Mutating a nanobody against D-alanyl carrier protein

The target is D-alanyl carrier protein from Latilactobacillus sakei subsp. sakei: MDVENTVVEILADLTGNDDIKDDMDMDLFETGTLDSMATVQLLLELQGQLDIDVPVSEFDRNEWATPNKIIAKAKELQ

The starting nanobody, numbered sequentially along its chain, is: QVQLVESGGGLVQAGGSLRLSCAASGYTFSIELMGWFRQAPGKEREGVAAMISENDEPLYADSVKGRFTISRDKGKNTVYLQMDSLKPEDTATYYCAAIVRLYSHRSKSQWGQGTQVTVSS

The two are predicted to dock like this:
Amino acid sequence: MDVENTVVEILADLTGNDDIKDDMDMDLFETGTLDSMATVQLLLELQGQLDIDVPVSEFDRNEWATPNKIIAKAKELQ
Amino acid sequence: QVQLVESGGGLVQAGGSLRLSCAASGYTFSIELMGWFRQAPGKEREGVAAMISENDEPLYADSVKGRFTISRDKGKNTVYLQMDSLKPEDTATYYCAAIVRLYSHRSKSQWGQGTQVTVSS
């Protein structure tokens, strides 16, 4: 399972932005790139595509704020 | 295993209303979140509305605020989407999705098969 490519593809689909891979440290919440509904969809897609355990109650914007942080967290949770 | 079954889709004229239902069935110990997502032909799937089970907190996409209402029947593990003032732009396949917490305490996402909503002008 290629976690990095999967996360980038999910984020590109959610944001409509194919340039996510050009700035893997961009803060997705401070830039307004992810809103609340897109964040819910992100959790659903991560659990479905990567089979990782991401409880809604344990979501922390600081730990999930950038594509690189999301990738690191997804690898840790596998 | 949890299964999600949508119902209530159909064809309606602009300005009309539809009510979608999504029932979760199976051996579920809790539902953390249930929500509605939609995908129009040639577009990416987008979130519409969701309900956080902890406090029944509703979330809405900006494009549907004031027109759509999400609600839940806890006794039936069912979520509803009341869609009022429908526009042709709301035409899409609507999917129910949930994050459930299983007996093993593992969270897992589930998706329904989708129901078609078509809004004619």

All structures here, and all verdicts on whether a mutation helps, harms or preserves binding, come from computation rather than measurement.

What do the nanobody mutations L33D, A97P and S109R do together?

Prediction: Computed binding falls sharply, so the starting design remains the baseline. Leu33 in CDR1 originally touches target Val40, while Ala97 and Ser109 in CDR3 meet target Leu44, the serine also hydrogen-bonding to the target backbone. The variant cannot be placed reliably. A buried charge, a backbone constrained by proline or a crowded arginine could each be responsible.

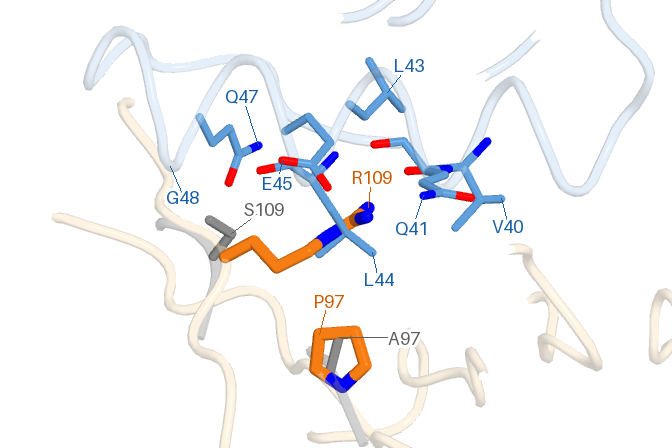
S109R and A97P are overlaid on the earlier pose near target Leu44, Gln47 and Gly48, with old side chains gray, new ones orange and target residues blue. Throughout, dashed lines are the polar contacts of just the one model drawn; a bond that most other predictions lack is treated as absent in the text.

How does S30T in CDR1 fare?

Prediction: The mutation is predicted to be neutral and is not kept. Neither serine nor threonine makes lasting contact with the target, so the added methyl group presumably has nothing to engage.

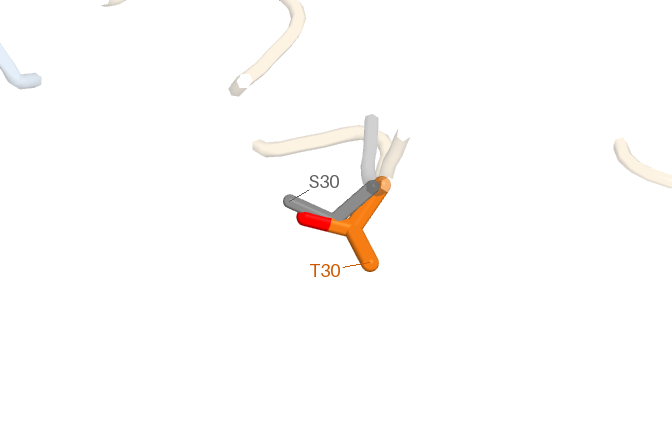
S30T is shown, with no target residue near enough to draw.

What follows from combining L33T, A50L and L59T?

Prediction: The combination is predicted to be deleterious and is dropped. In the baseline, Leu33 meets target Val40, and CDR2 residues Ala50 and Leu59 cover target Met37, with Leu59 also reaching target Ser36. The variant has no trustworthy pose. The threonines may weaken this hydrophobic cover, or Leu50 may crowd it, but their effects cannot be separated.

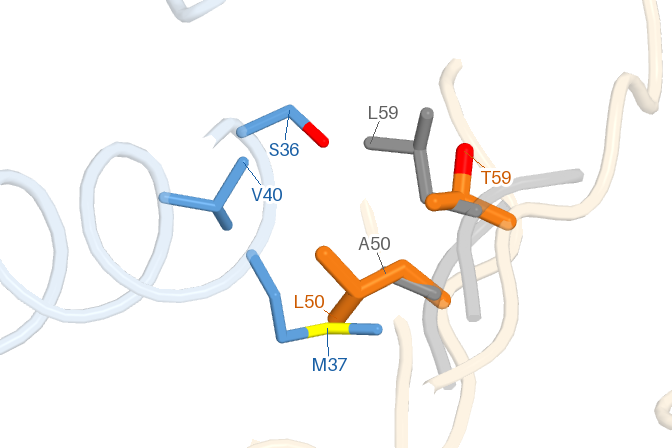
A50L and L59T appear beside target Ser36, Met37 and Val40.

What is the effect of I99L in CDR3?

Prediction: Computed binding holds level, and Ile99 stays. Isoleucine touches target Leu44, Gln47 and Val56, whereas leucine keeps only the first two. Nearby, the nanobody gains hydrogen bonds to target Gln47 and loses some packing, changes that may offset each other.

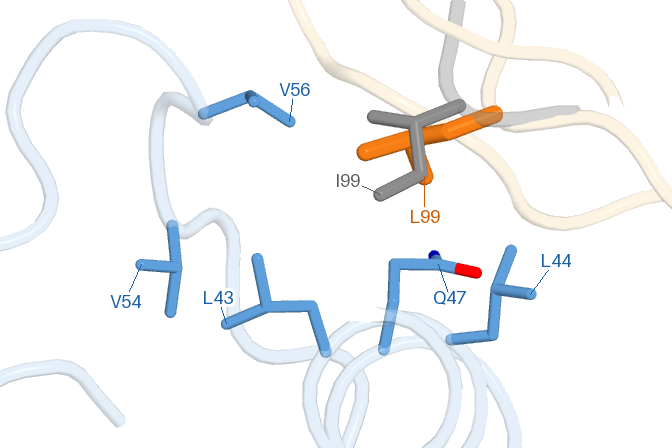
I99L is drawn among target Leu44, Gln47 and Val56.

What happens with S107T, also in CDR3?

Prediction: This mutation is predicted to stabilize the complex and enters the baseline. Ser107 makes a backbone hydrogen bond to target Asp53. Threonine keeps it and adds hydrogen bonds to target Gln47, Asp53 and the Val54 backbone. Nanobody Leu33 and Ile99 also pack more widely, although Arg45 loses its salt bridge to target Glu45. The branched side chain may help settle the loop against the target.

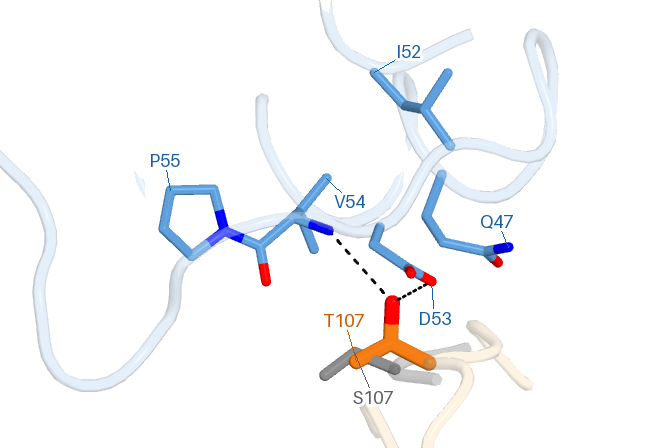
S107T is shown with target Gln47, Asp53 and Val54.

How does this baseline respond to L33I?

Prediction: The swap is predicted to be neutral, so Leu33 remains. Both isomers rest against target Val40 and Val56, suggesting that this hydrophobic patch accepts either shape.

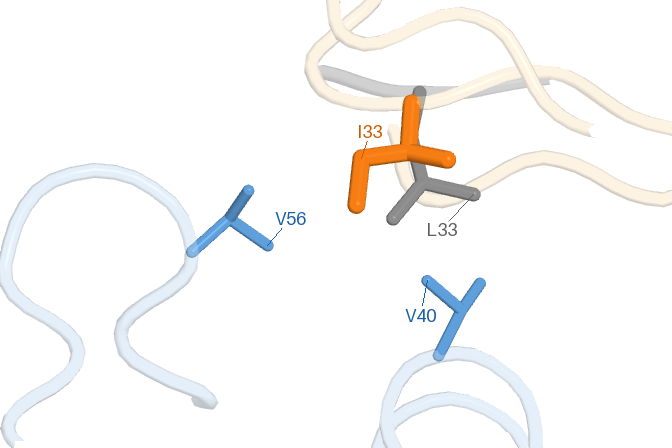
L33I appears next to target Val40 and Val56.

What does K108R do in CDR3?

Prediction: Computed binding is essentially unchanged, and Lys108 stays. Either residue forms a salt bridge with target Asp51, so arginine seems to offer nothing beyond the positive charge already there.

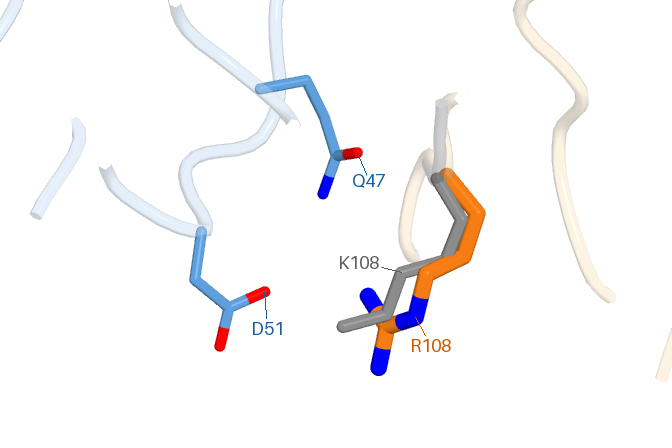
K108R is drawn with target Gln47 and Asp51.

What comes of S109I?

Prediction: It is predicted to destabilize the complex severely and is discarded. Ser109 hydrogen-bonds to target Gln47 and to the backbone of target Leu44 and Gly48. Isoleucine retains only packing against Leu44, and the nanobody shifts, bringing its Asp62 near the similarly charged target Asp35. A branched, nonpolar side chain probably cannot occupy the niche that a small hydroxyl finds against this helix.

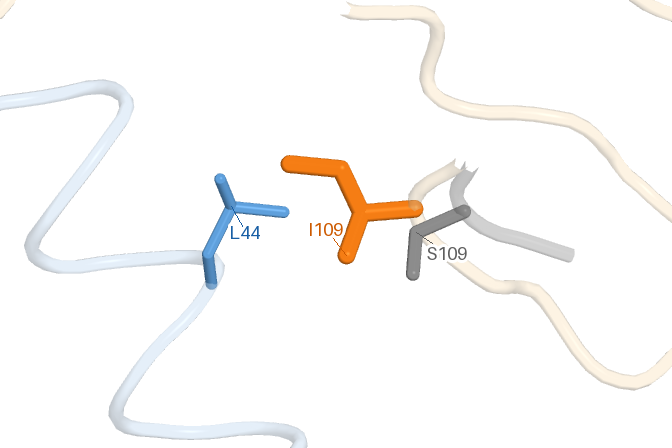
S109I is shown beside target Leu44, with the old binder overlaid on the new pose.

How does L59N in CDR2 affect the complex?

Prediction: Computed binding goes down, so Leu59 is retained. Leucine lies against target Ser36 and Met37. Asparagine gains a hydrogen bond to Ser36 but lets go of Met37, and several CDR3 contacts disappear too. The new polar bond apparently does not repay those losses.

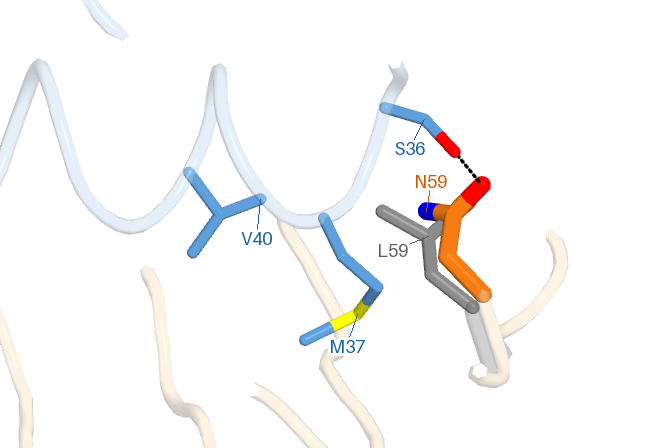
L59N appears with target Ser36, Met37 and Val40.

What if E32V, T107P and S109A are made at once?

Prediction: The variant is predicted to be strongly deleterious and is set aside. In the baseline, Glu32 in CDR1 touches target Val56, while Thr107 and Ser109 hydrogen-bond to the target around Gln47. No dependable pose emerges afterward. Proline lacks a backbone NH and both hydroxyls are gone, which plausibly undoes those bonds, though no single mutation can be blamed.

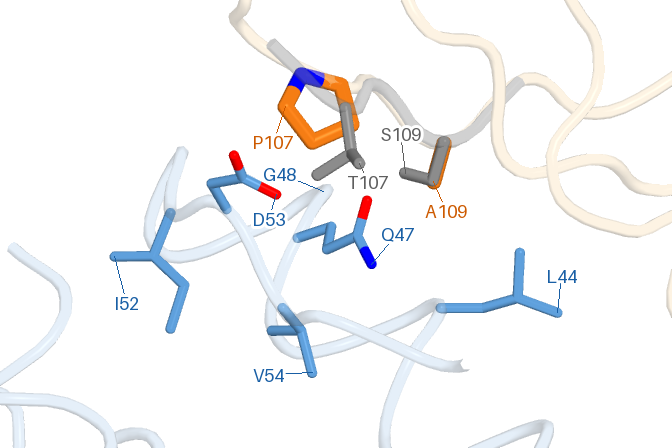
S109A and T107P are drawn near target Leu44, Gln47 and Asp53.

How does S109Q fare?

Prediction: Glutamine is predicted to destabilize the complex, leaving Ser109 in place. It preserves serine's hydrogen bond to the target Leu44 backbone and the backbone bond to target Gln47, but loses the side-chain bonds to target Gly48 and Gln47. Nanobody Asp62 again approaches target Asp35. Taken with isoleucine, this suggests that the position needs small size as well as polarity.

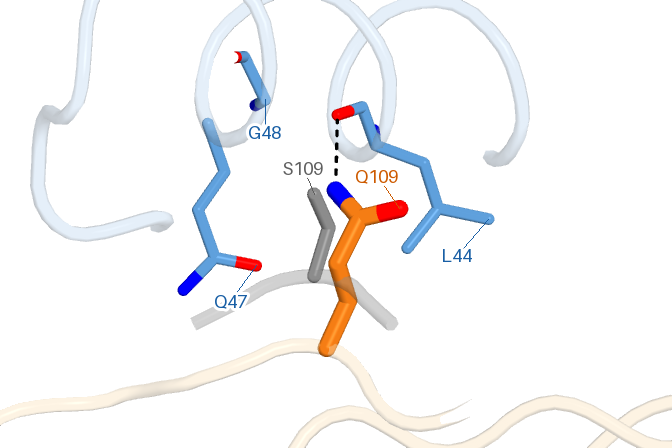
S109Q is shown against target Leu44, Gln47 and Gly48.

What results from R106K in CDR3?

Prediction: Computed binding stays about the same, and the mutation is not adopted. Arg106 hydrogen-bonds to the target Asp51 backbone and pairs with target Asp53, whereas lysine only grazes Asp53. Those arginine contacts therefore seem to contribute little.

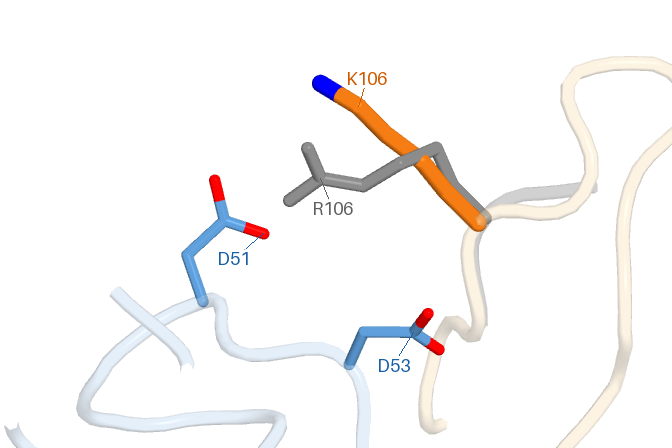
R106K appears alongside target Asp51 and Asp53.

What does the charge reversal E32R do?

Prediction: Computed binding goes up, and Arg32 joins Thr107 in the baseline. Glutamate merely rests on target Val56. Arginine keeps that contact, forms salt bridges with target Asp53 and Glu58, and hydrogen-bonds to the target Val54 backbone. Nanobody Glu54 also gains a bond to target Ser57, while some CDR3 contacts lapse. This acidic loop may welcome the positive charge, the removal of a negative one, or both.

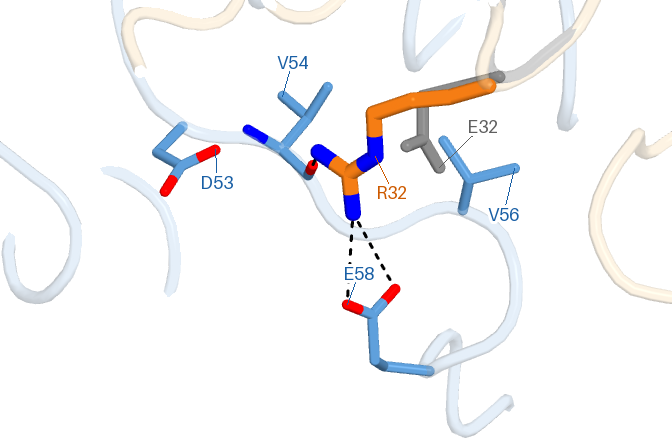
E32R is drawn with target Asp53, Val54, Val56 and Glu58.

What is the joint effect of R32L, I99L and T107Q?

Prediction: The set is predicted to be beneficial, and all three mutations pass into the baseline. Leu32 gives up arginine's salt bridges and only brushes target Val56. Leu99 touches target Gln47 in place of Leu44 and Val56. Gln107 loses threonine's side-chain bond to target Asp53, but adds packing against target Gln47, a backbone bond to Asp53 and a bond to the target Val54 backbone. These gains may outweigh the losses, although this variant alone cannot assign credit.

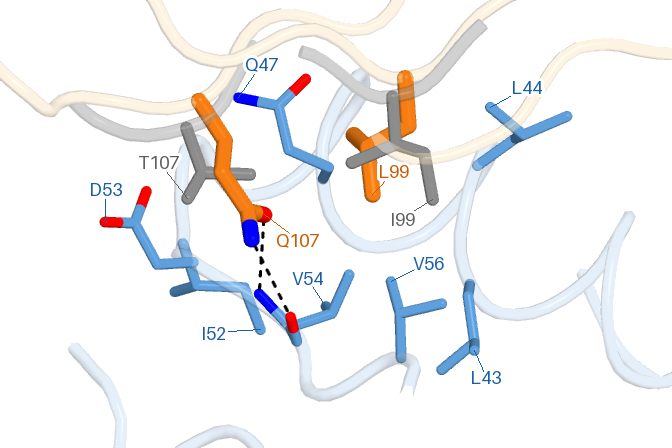
T107Q and I99L are shown among target Leu44, Gln47, Asp53 and Val54.

What happens with Q107T alone?

Prediction: Computed binding drops, so Gln107 stays. Threonine keeps the backbone bonds to target Gln47 and Asp53 but loses the packing on Gln47 and the bond to target Val54. Renewed packing by nanobody Leu32, Ala97 and Leu99 does not compensate. This isolates a contribution from glutamine, perhaps because its length lets it span the target's helix and adjoining loop.

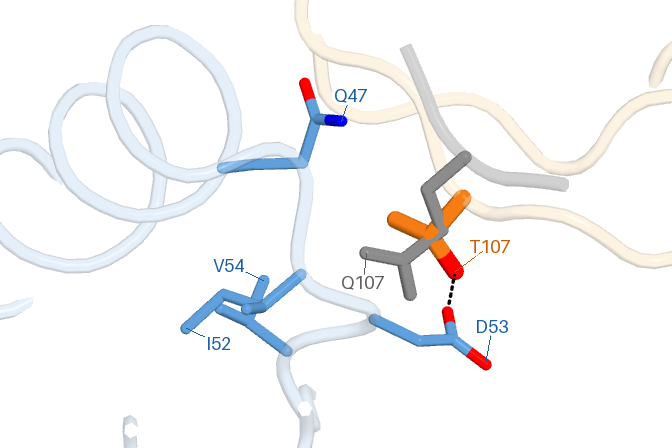
Q107T appears near target Gln47, Asp53 and Val54.

How do D56G, S104D and Q107T fare together?

Prediction: They are predicted to be deleterious, and the baseline stands. Nanobody positions 56 in CDR2 and 104 in CDR3 have no persistent target contact before or after. Thr107 again lacks glutamine's packing on target Gln47 and bond to target Val54, and Arg106 loses a salt bridge to target Asp51. Q107T could account for the decline, leaving the other mutations' effects unresolved.

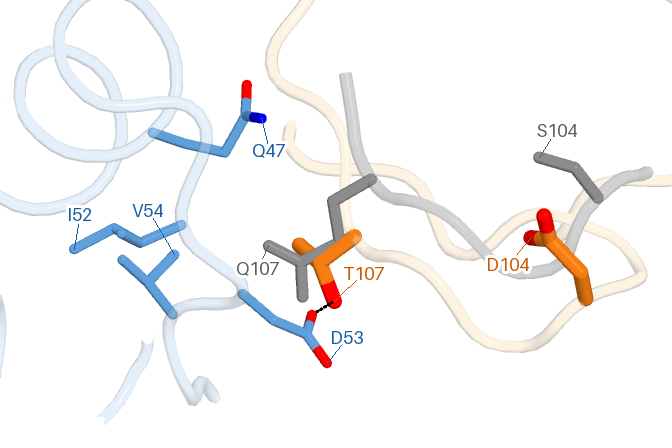
Q107T and S104D are drawn with target Gln47, Asp53 and Val54.

What does Q107S do?

Prediction: Serine is predicted to destabilize the complex greatly and is rejected. It retains glutamine's hydrogen bonds to target Gln47, Asp53 and Val54, even adding one to Asp53, yet no longer packs against Gln47 or Asp53. Side-chain packing thus seems to explain the order of glutamine, then threonine, then serine better than hydrogen bonding does.

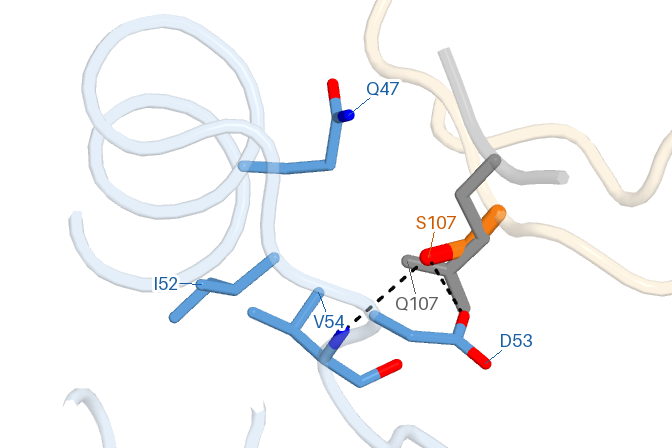
Q107S is shown beside target Gln47, Asp53 and Val54.

What is the outcome of L59F?

Prediction: Computed binding goes down, and Leu59 remains. Both residues touch target Ser36, while framework Trp111 loses contact with target Leu44. The larger ring may nudge the nanobody, but the local contacts do not explain the result.

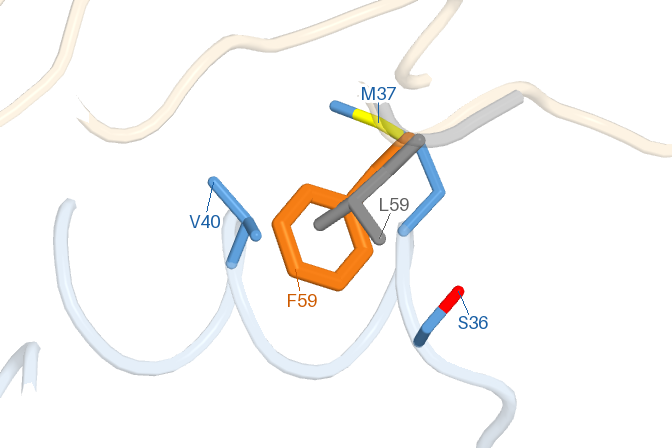
L59F appears with target Ser36, Met37 and Val40.

The best design carries E32L, I99L and S107Q, has a confidently modelled interface, and is predicted to bind far better than the start: QVQLVESGGGLVQAGGSLRLSCAASGYTFSILLMGWFRQAPGKEREGVAAMISENDEPLYADSVKGRFTISRDKGKNTVYLQMDSLKPEDTATYYCAALVRLYSHRQKSQWGQGTQVTVSS

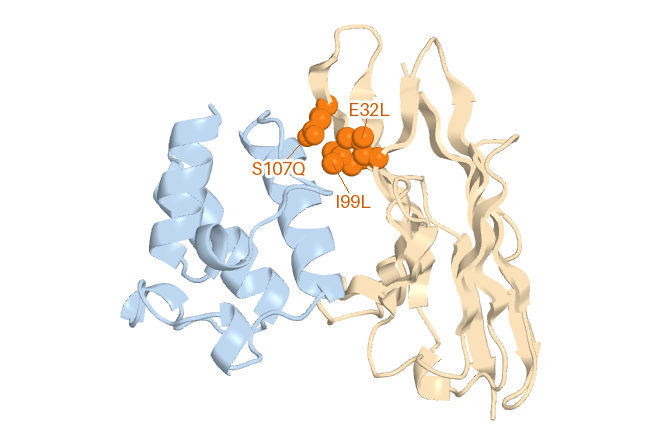
The whole final complex shows the target in pale blue, the nanobody in pale orange and the side chains that differ from the start as orange spheres.

Against this target, the predictions favor a CDR3 lying closely along the helix bearing Leu44 and Gln47 and the loop bearing Asp53. Nanobody position 107 does best with glutamine, which both packs and hydrogen-bonds, and position 109 with a small, polar serine. In the modelled complex, Leu33, Ala50 and framework Phe37 and Trp111 cover the hydrophobic surface of target Met37, Val40 and Leu44. Leucine or isoleucine serves at nanobody positions 33 and 99, leucine is preferred at 59, and lysine or arginine suits 106 and 108. At 32, arginine outperforms glutamate, though the best design manages with leucine. The predictions disfavor enlarging residue 109, shortening residue 107, placing asparagine or phenylalanine at 59, and the tested combinations that put proline in CDR3 or polar residues over the hydrophobic patch.